Nanobody design review: MIP18 family-like domain-containing protein

The site on this MIP18 family-like domain-containing protein posed a mixed chemical problem. Acidic side chains lay among aromatic rings, prolines and a methionine, spread over strands, loops and helices. A binder had to cover the nonpolar surfaces without leaving the nearby charges deprived of both water and partners.

Target sequence: MPTREEVMKALEVVKDPELHINVVDLGLVYDVQIDGGKVFVAMSLTTPACPIGPMITQQAEAVLRSLPGVEDVHVELVWDPPWTPDMMSDRLKKARQMGLL

Starting nanobody sequence: EVQLLESGGGEVQPGGSLRLSCAASGFTFSDYMMSWYRQAPGKQREWVSTIFDSGKTIYAESVKGRFTISRDNAKNTLYLQMSSLRAEDTAVYYCARLNPGGPSPPGGLGNRVWGQGTLVTVKP

Computed backbone of the complex, before any changes:
């Protein structure tokens, strides 16, 4: 049975192709819900109407389907709340403030 | 069974304050991000603020510095503290949670659970 922690860890391999930063550190994973073997993820993108959005969601679905105990996966793009740089992980925000990104 | 019930709306003067509450039931409240939206007559429902399950908060630019979103997970309650209210804040305020299951239309709000709303009126 997958846990939220296992789902979030798996999603770290999924990266924004423009920034090359994983979707978890960017704060793009808005919601994770697990019901037995069914996994729901709501995620956003750094740019609305990004043409590669379906590719990123398909990659996330593929990664999650590889987890033990996962029977079904649904990854949904959501645009509310709109993503801002303030949603990044603390590590990533500190790096930005120091000019390293 | 998932239910959201807003309260705390009312009539206030410009510059006044109100605290909205949203009582949640039928789900594990602490696991979900929760949002406030508002809708003025004749306008589209617009996002106001979100608090994530981690406690991180974000705000629409129009309300930053005036509104504070918070949650009490022990009471299954979402709050919106509004201050420095203006006429443009007049709207029905809704609390919302994402509704997992089934696809939603791109750009739409159809995959959310909504409360019935509470009316806030700011009058001169």
């Amino acid at each position: 049975m997958p846990t939220r922690e296992e789902v979030m860890k798996a999603l770290e391999v999924v990266k924004d192709p423009e920034l090359h930063i994983n979707v978890v550190d960017l704060g793009l994973v808005y919601d994770v819900q697990i019901d037995g073997g069914k996994v729901f993820v709501a995620m956003s993108l750094t740019t609305p109407a990004c043409p590669i959005g379906p590719m990123i969601t398909q990659q996330a679905e593929a990664v999650l389907r590889s987890l033990p105990g996962v029977e079904d996966v649904h990854v949904e793009l959501v645009w509310d709340p709109p993503w801002t740089p303030d949603m990044m992980s603390d590590r990533l925000k500190k790096a930005r403030q120091m000019g390293l990104l | 069974e998932v239910q959201l019930l807003e309260s705390g709306g009312g009539e206030v003067q410009p510059g006044g304050s109100l605290r909205l509450s949203c009582a949640a039931s039928g789900f594990t409240f602490s696991d979900y991000m929760m949002s406030w939206y508002r809708q003025a007559p004749g306008k589209q429902r617009e996002w106001v603020s979100t608090i994530f399950d981690s406690g991180k908060t974000i705000y629409a630019e129009s309300v930053k510095g005036r509104f504070t979103i918070s949650r009490d997970n022990a009471k299954n309650t979402l709050y919106l503290q509004m201050s420095s209210l203006r006429a443009e804040d007049t709207a029905v305020y809704y609390c919302a949670r994402l509704n997992p299951g089934g696809p939603s239309p791109p750009g739409g709000l159809g995959n959310r659970v909504w409360g019935q709303g509470t009316l806030v009126t700011v009058k001169p």

All structures and binding outcomes here were computed, with no affinity measurements behind them. Residues are numbered sequentially along each chain, rather than by an antibody scheme. Each round was compared with the current lead, initially the starting nanobody.

Round 1. Lys56Ala, in CDR2, was predicted to destabilize the complex severely. The lysine had lain against target Met87 and hydrogen-bonded to the backbone of Met87 and Met88, although it sat near the like charge of target Lys93. The alanine variant could not be placed reliably, perhaps because a methyl group offered too little surface here. Lys56 stayed.

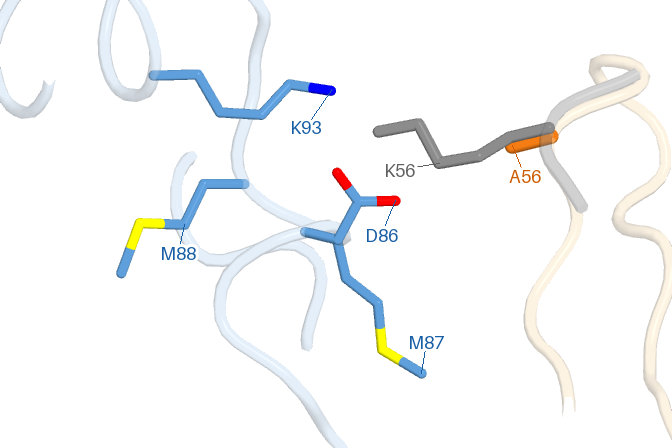
Lys56Ala overlaid on the earlier pose, with the old side chain gray, the new one orange, and target Asp86, Met87, Met88 and Lys93 blue. Here and below, any dashes link polar atoms that lie close in one sampled model; the discussion ignores those that don't recur across predictions.

Round 2. Lys56Met/Pro100Ile was predicted to bind more tightly and became the current lead. Met56 gave up the lysine's hydrogen bonds but rested against target Asp86 and Met87, with no positive charge beside Lys93. In CDR3, Ile100 kept the proline's contacts with target Gln33 and Phe40 and added Asp31, Val41 and Ala42. Binder Trp47 also reached target Asp80, and binder Phe52 reached Pro81. Reduced repulsion and fuller strand coverage were both plausible causes, but the replacements were not tested separately.

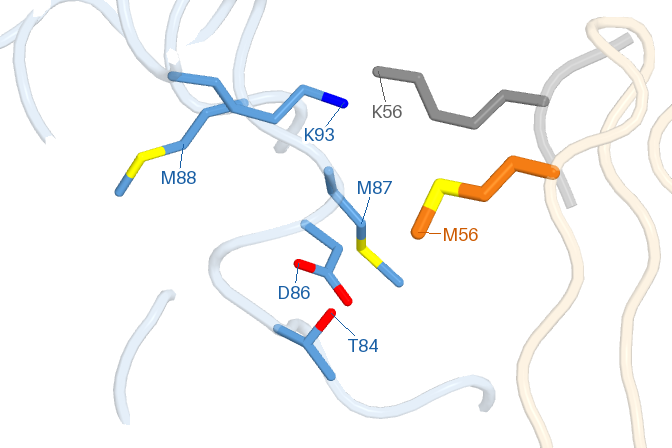
Lys56Met beside target Thr84, Asp86, Met87, Met88 and Lys93.

Round 3. Gly110Ala, in CDR3, left predicted binding about the same. The glycine had no persistent partner, and the added methyl only grazed target Glu76 and Val78, apparently too lightly to matter. It was not carried forward.

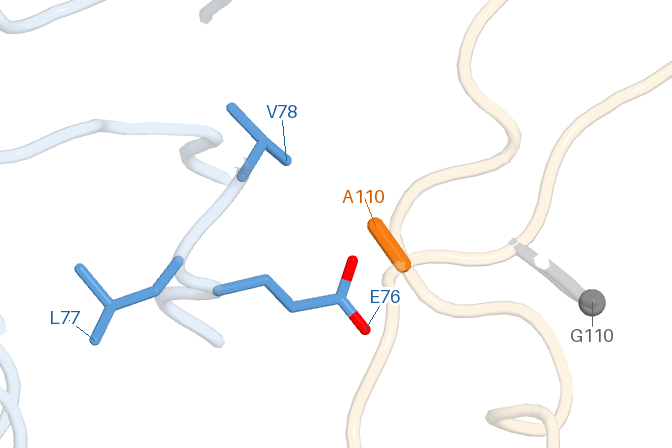
Gly110Ala near target Glu76, Leu77 and Val78, with the old binder overlaid on the new pose.

Round 4. With Arg112Leu in CDR3, the nanobody was predicted to bind far more weakly. Arg112 had formed a salt bridge with Asp80 in a target loop, and the variant had no dependable binding geometry. Leucine cannot pair with a carboxylate, which probably explained the loss. Arginine was retained.

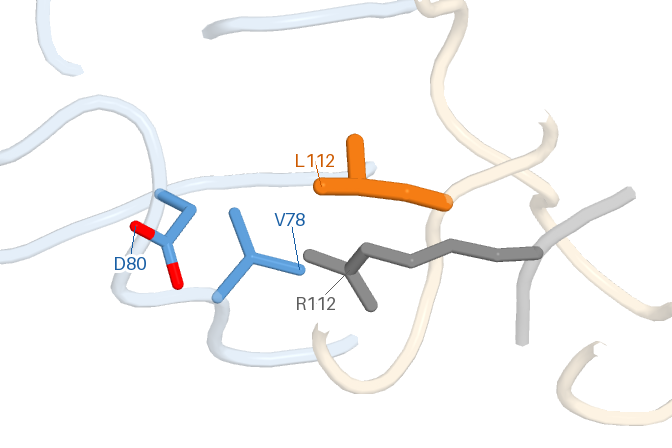
Arg112Leu with target Val78 and Asp80.

Round 5. Ile58Arg, in CDR2, was predicted to stabilize the complex and joined the current lead. Isoleucine had contacted target Pro81; arginine kept that contact, reached Met87 and formed a salt bridge with Asp86. Its hydrocarbon stem and charged tip seemed suited to a nonpolar patch bordered by an acid. Meanwhile, binder Met33 gained contact with target Asp31, and binder Met56 lost contact with Asp86.

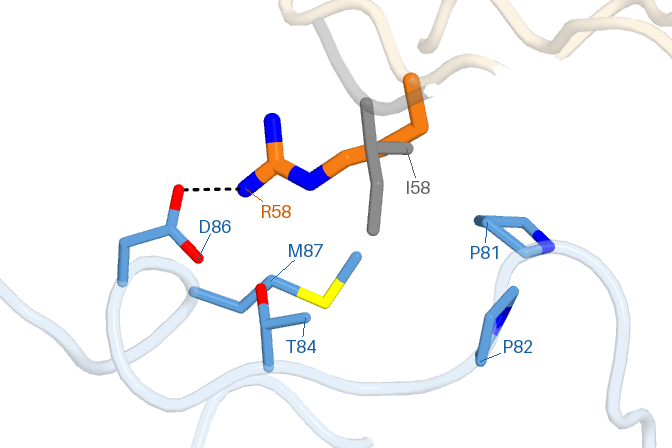
Ile58Arg among target Pro81, Pro82, Thr84, Asp86 and Met87.

Round 6. Met33Trp, in CDR1, was predicted to destabilize the complex greatly and was dropped. The methionine had fitted against target Tyr30 and Asp31. No reliable pose emerged with tryptophan, possibly because its broad, rigid indole could not occupy the space used by a flexible chain.

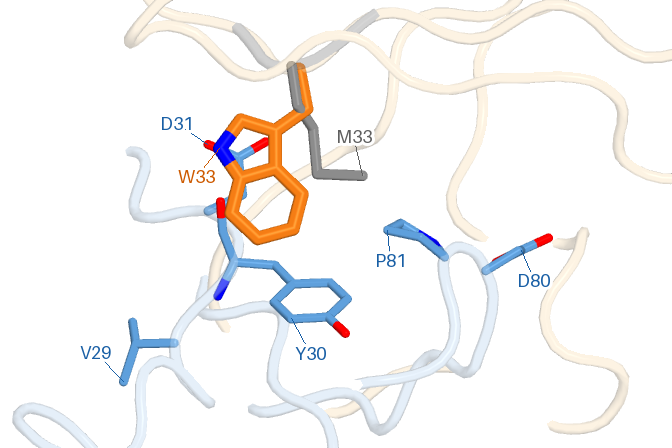
Met33Trp overlaid on the earlier pose, near target Tyr30, Asp31, Asp80 and Pro81.

Round 7. The CDR2 variant Phe52Tyr was predicted to bind much more weakly. Phe52 had nestled against target Tyr30, Pro81 and Met87, yet one added hydroxyl left the binding arrangement uncertain. Crowding or burial of an unpartnered polar group may have been responsible, though no trustworthy contacts were available to tell. Phenylalanine stayed.

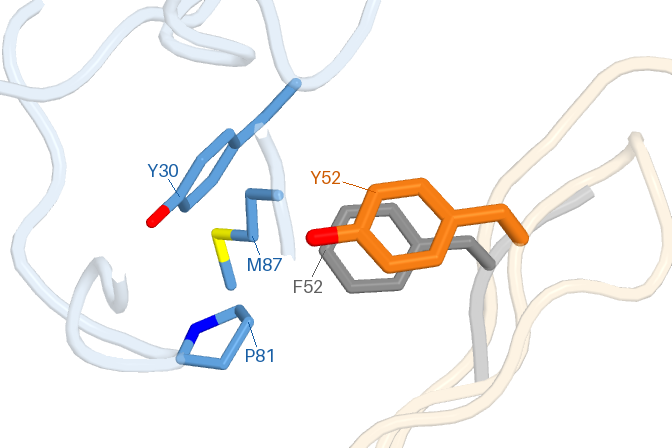
Phe52Tyr beside target Tyr30, Pro81 and Met87.

Round 8. For Met33Ser, the prediction was a strongly destabilized complex. Serine made side-chain and backbone hydrogen bonds with target Asp31 but lost the methionine's packing against Tyr30 and Asp31. Together with the tryptophan result, this suggested a need for moderate nonpolar bulk that hydrogen bonds could not replace. Met33 was kept.

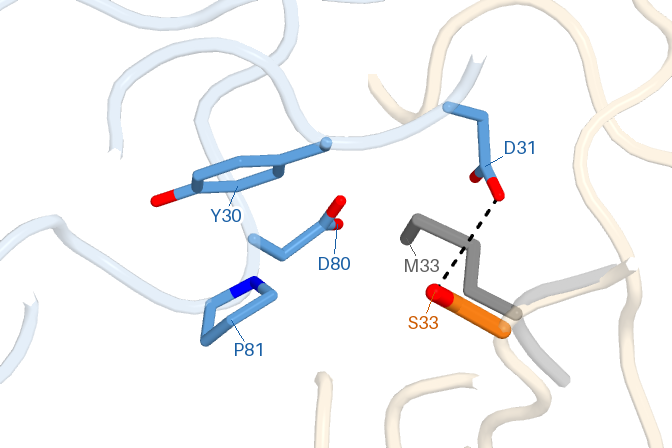
Met33Ser with target Tyr30, Asp31, Asp80 and Pro81.

Round 9. Arg58Ala/Leu98Pro was predicted to bind far more weakly and was set aside. Ala58 lost the salt bridge to target Asp86 and the contact with Pro81, and only brushed Met87. In CDR3, Pro98 still met target Asp31 but no longer Phe40. The binder shifted, its Ile100 gaining target Ala42 and its Met33 losing target Asp31. The missing charge, lost packing or proline's backbone constraint could each have contributed.

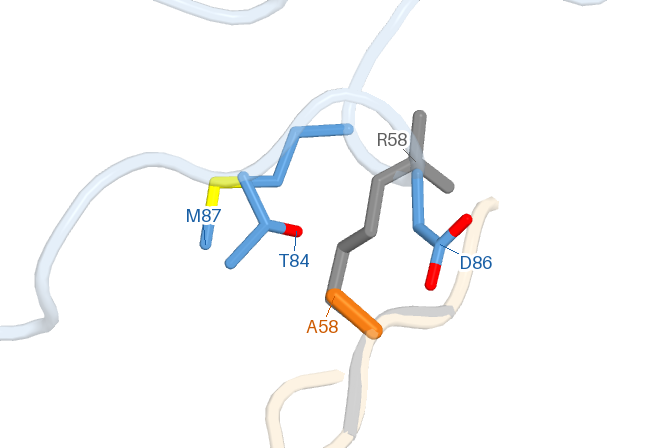
Arg58Ala near target Thr84, Asp86 and Met87, with the old binder overlaid on the new pose.

Round 10. Ile100Tyr was predicted to stabilize the complex and entered the current lead. In the preceding lead, isoleucine had touched target Gln33 and Phe40. Tyrosine covered these along with Asp31 and Ala42, and hydrogen-bonded to target Asp31, while binder Tyr32 lost its hydrogen bond to Gln33. A flat ring plausibly suited this strand surface, although this round could not separate ring from hydroxyl.

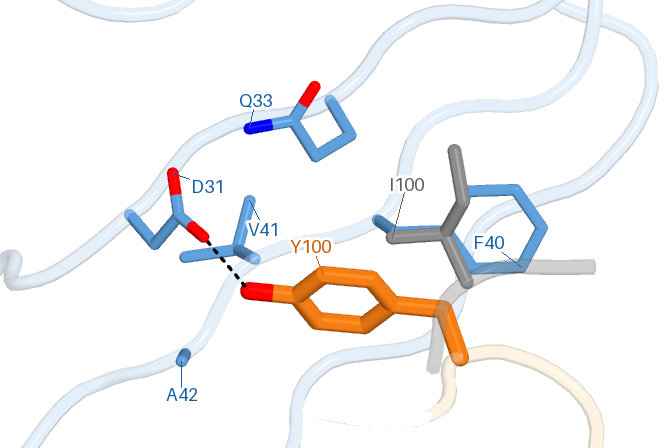
Ile100Tyr with target Asp31, Gln33, Phe40, Val41 and Ala42.

Round 11. Tyr100Leu was predicted to bind more weakly, so tyrosine remained. Leucine still contacted target Asp31, Gln33, Phe40 and Ala42, but lacked both the hydrogen bond and the aromatic face. Reaching the same neighbours with a branched aliphatic chain was apparently not enough.

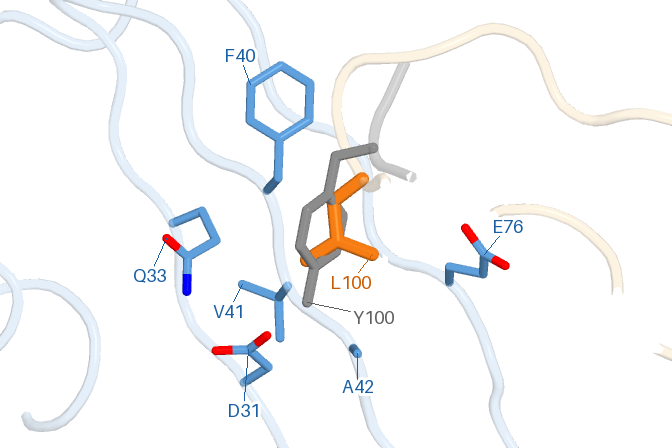
Tyr100Leu beside target Asp31, Gln33, Phe40, Ala42 and Glu76.

Round 12. Arg58Phe was predicted to destabilize the complex and was not adopted. Phenylalanine preserved the contacts with target Pro81 and Met87 but could not form the salt bridge to Asp86. This pointed to charge pairing as part of arginine's contribution.

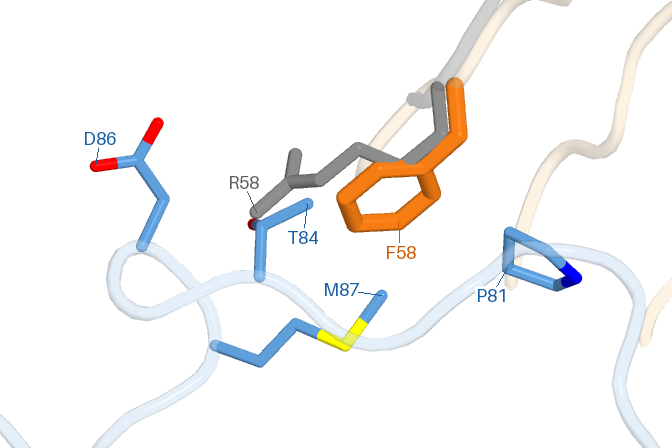
Arg58Phe near target Pro81, Thr84, Asp86 and Met87.

Round 13. Gly108Val, in CDR3, made no appreciable difference to predicted binding. Neither residue engaged the target consistently, so the extra nonpolar surface presumably had nothing to cover. The current lead kept glycine.

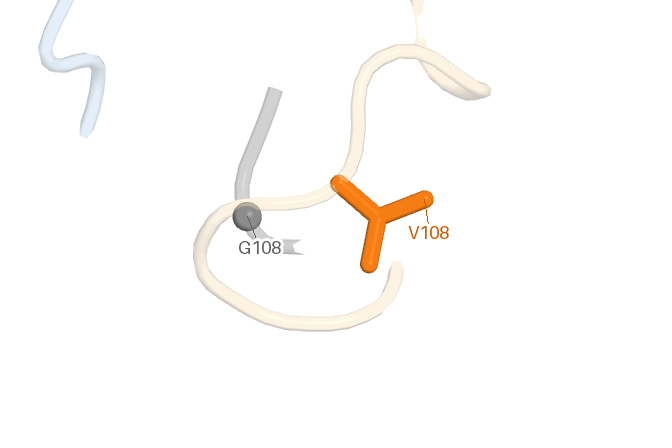
Gly108Val, with no target residue close enough to be drawn.

Round 14. With Phe52Leu, the nanobody was predicted to bind more weakly. The phenyl ring had lain against target Tyr30 and Pro81, whereas leucine only skimmed Tyr30. Nonpolar character alone seemed insufficient without the ring's reach and shape, and Phe52 was retained.

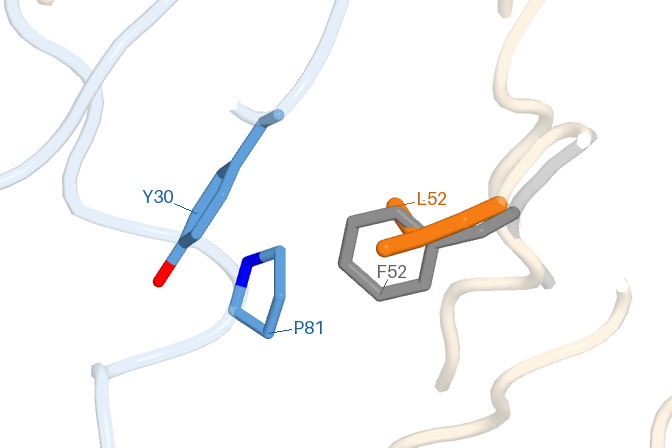
Phe52Leu with target Tyr30 and Pro81.

Round 15. Asp31Phe/Tyr100Pro was predicted to destabilize the complex, and neither replacement was kept. Binder position 31, in CDR1, held its backbone hydrogen bond to target Gln33 with either side chain. Pro100 retained only target Phe40, losing Gln33, Ala42 and both the packing and hydrogen bond at target Asp31, which binder Leu98 now touched. The contacts made position 100 the likelier cause, without isolating it.

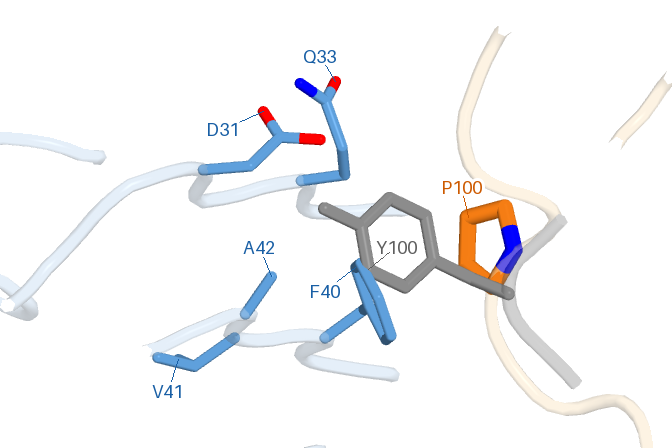
Tyr100Pro beside target Asp31, Gln33, Phe40, Val41 and Ala42.

Round 16. Arg58Lys was predicted to bind about as tightly as the current lead, which stayed in place. Lysine reproduced the packing against target Pro81 and Met87 and the salt bridge to Asp86. An added hydrogen bond to target Thr84 brought no evident benefit, suggesting that either long, positive side chain served.

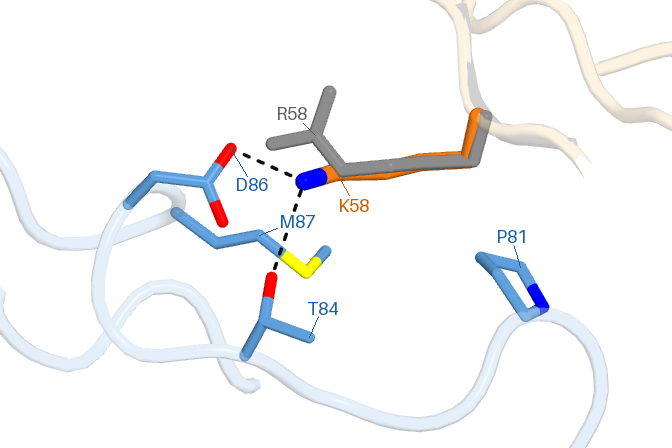
Arg58Lys among target Pro81, Thr84, Asp86 and Met87.

Round 17. Tyr100Trp/Gly108Ala left the predicted stability essentially unchanged and was not carried forward. Trp100 contacted only target Phe40, giving up tyrosine's hydrogen bond and wider coverage, while Ala108, like glycine, had no lasting target contact. The contacts did not explain why binding held up in the prediction, though a large aromatic face may have compensated.

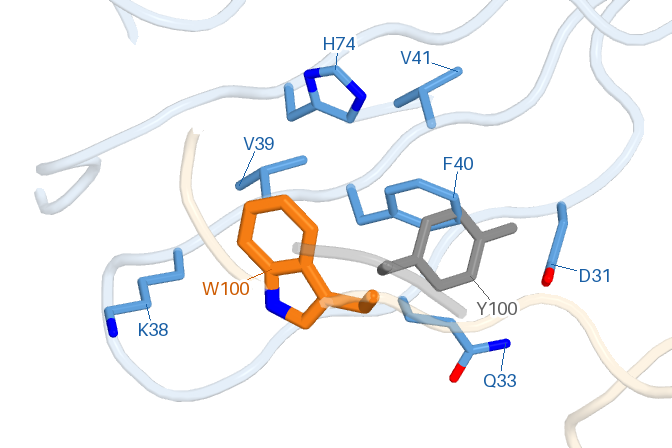
Tyr100Trp near target Asp31, Gln33, Lys38, Phe40 and His74.

Round 18. Predicted binding was about the same with Arg58Lys/Asn111Glu. Lys58 again paired with target Asp86, hydrogen-bonded to Thr84 and lay against Pro81 and Met87. In CDR3, Glu111 lost the asparagine's faint contact with target Glu76. Since Arg58Lys alone had been neutral, the replacement at 111 appeared to matter little. The current lead was unchanged.

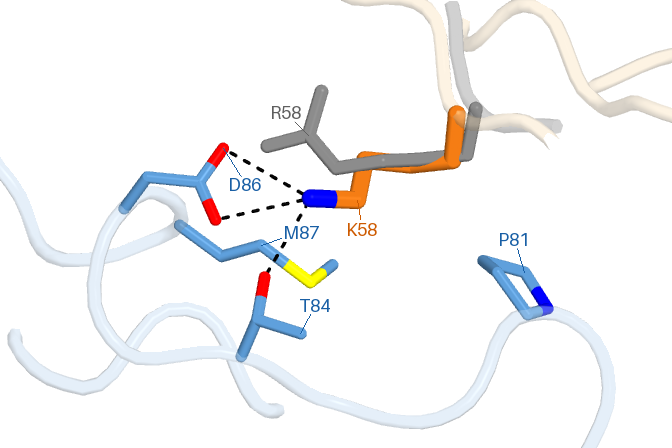
Arg58Lys beside target Pro81, Thr84, Asp86 and Met87.

Round 19. Tyr100Phe was predicted neither to stabilize nor to destabilize the complex appreciably, and tyrosine stayed. Phenylalanine covered target Asp31, Gln33, Phe40 and Ala42 without the hydrogen bond. The hydroxyl therefore seemed dispensable, and leucine's earlier shortfall more likely reflected the missing ring.

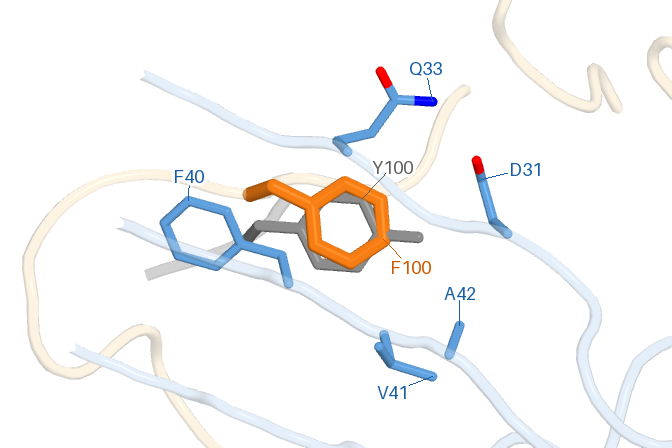
Tyr100Phe with target Asp31, Gln33, Phe40, Val41 and Ala42.

The best design overall came from round 10 and carried Lys56Met/Ile58Arg/Pro100Tyr relative to the start. It was predicted to bind far more tightly than the starting nanobody, with a confidently modelled interface.

Final sequence: EVQLLESGGGEVQPGGSLRLSCAASGFTFSDYMMSWYRQAPGKQREWVSTIFDSGMTRYAESVKGRFTISRDNAKNTLYLQMSSLRAEDTAVYYCARLNYGGPSPPGGLGNRVWGQGTLVTVKP

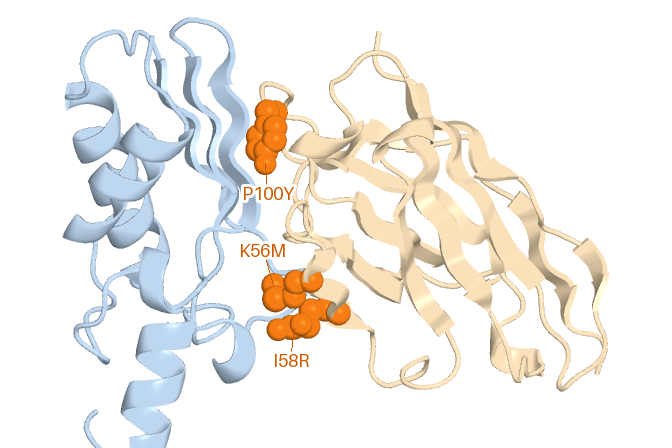
The whole final complex, with the target pale blue, the binder pale orange, and the changed side chains Met56, Arg58 and Tyr100 as orange spheres.

The predictions favored positive partners for the target's acids: arginine or lysine at binder position 58 for Asp86, and arginine at 112 for Asp80. They also favored an aromatic ring at binder position 100 against target Phe40, phenylalanine at 52 against Tyr30 and Pro81, and methionine at 33 against target Tyr30 and Asp31. Support for binder Met56 was less direct, since it arrived in a pair and had no steady contact in the final model.

Other contacts were never varied. The binder's framework residues Tyr37, Trp47 and Thr50 covered the target loop from Asp80 to Pro82, its Asp53 paired with target Arg4, and its Ser104 hydrogen-bonded to target Glu76. The replacements tried at binder positions 108, 110 and 111 offered no predicted gain.

On the binder, the predictions disfavored uncharged replacements at 58 or 112, alanine at 56, tryptophan or serine at 33, tyrosine or leucine at 52, and aliphatic chains in place of the ring at 100. Proline at 98 or 100 was also suspect, though tested only in pairs. Overall, they favored close nonpolar fit and paired charges over extra hydrogen bonds.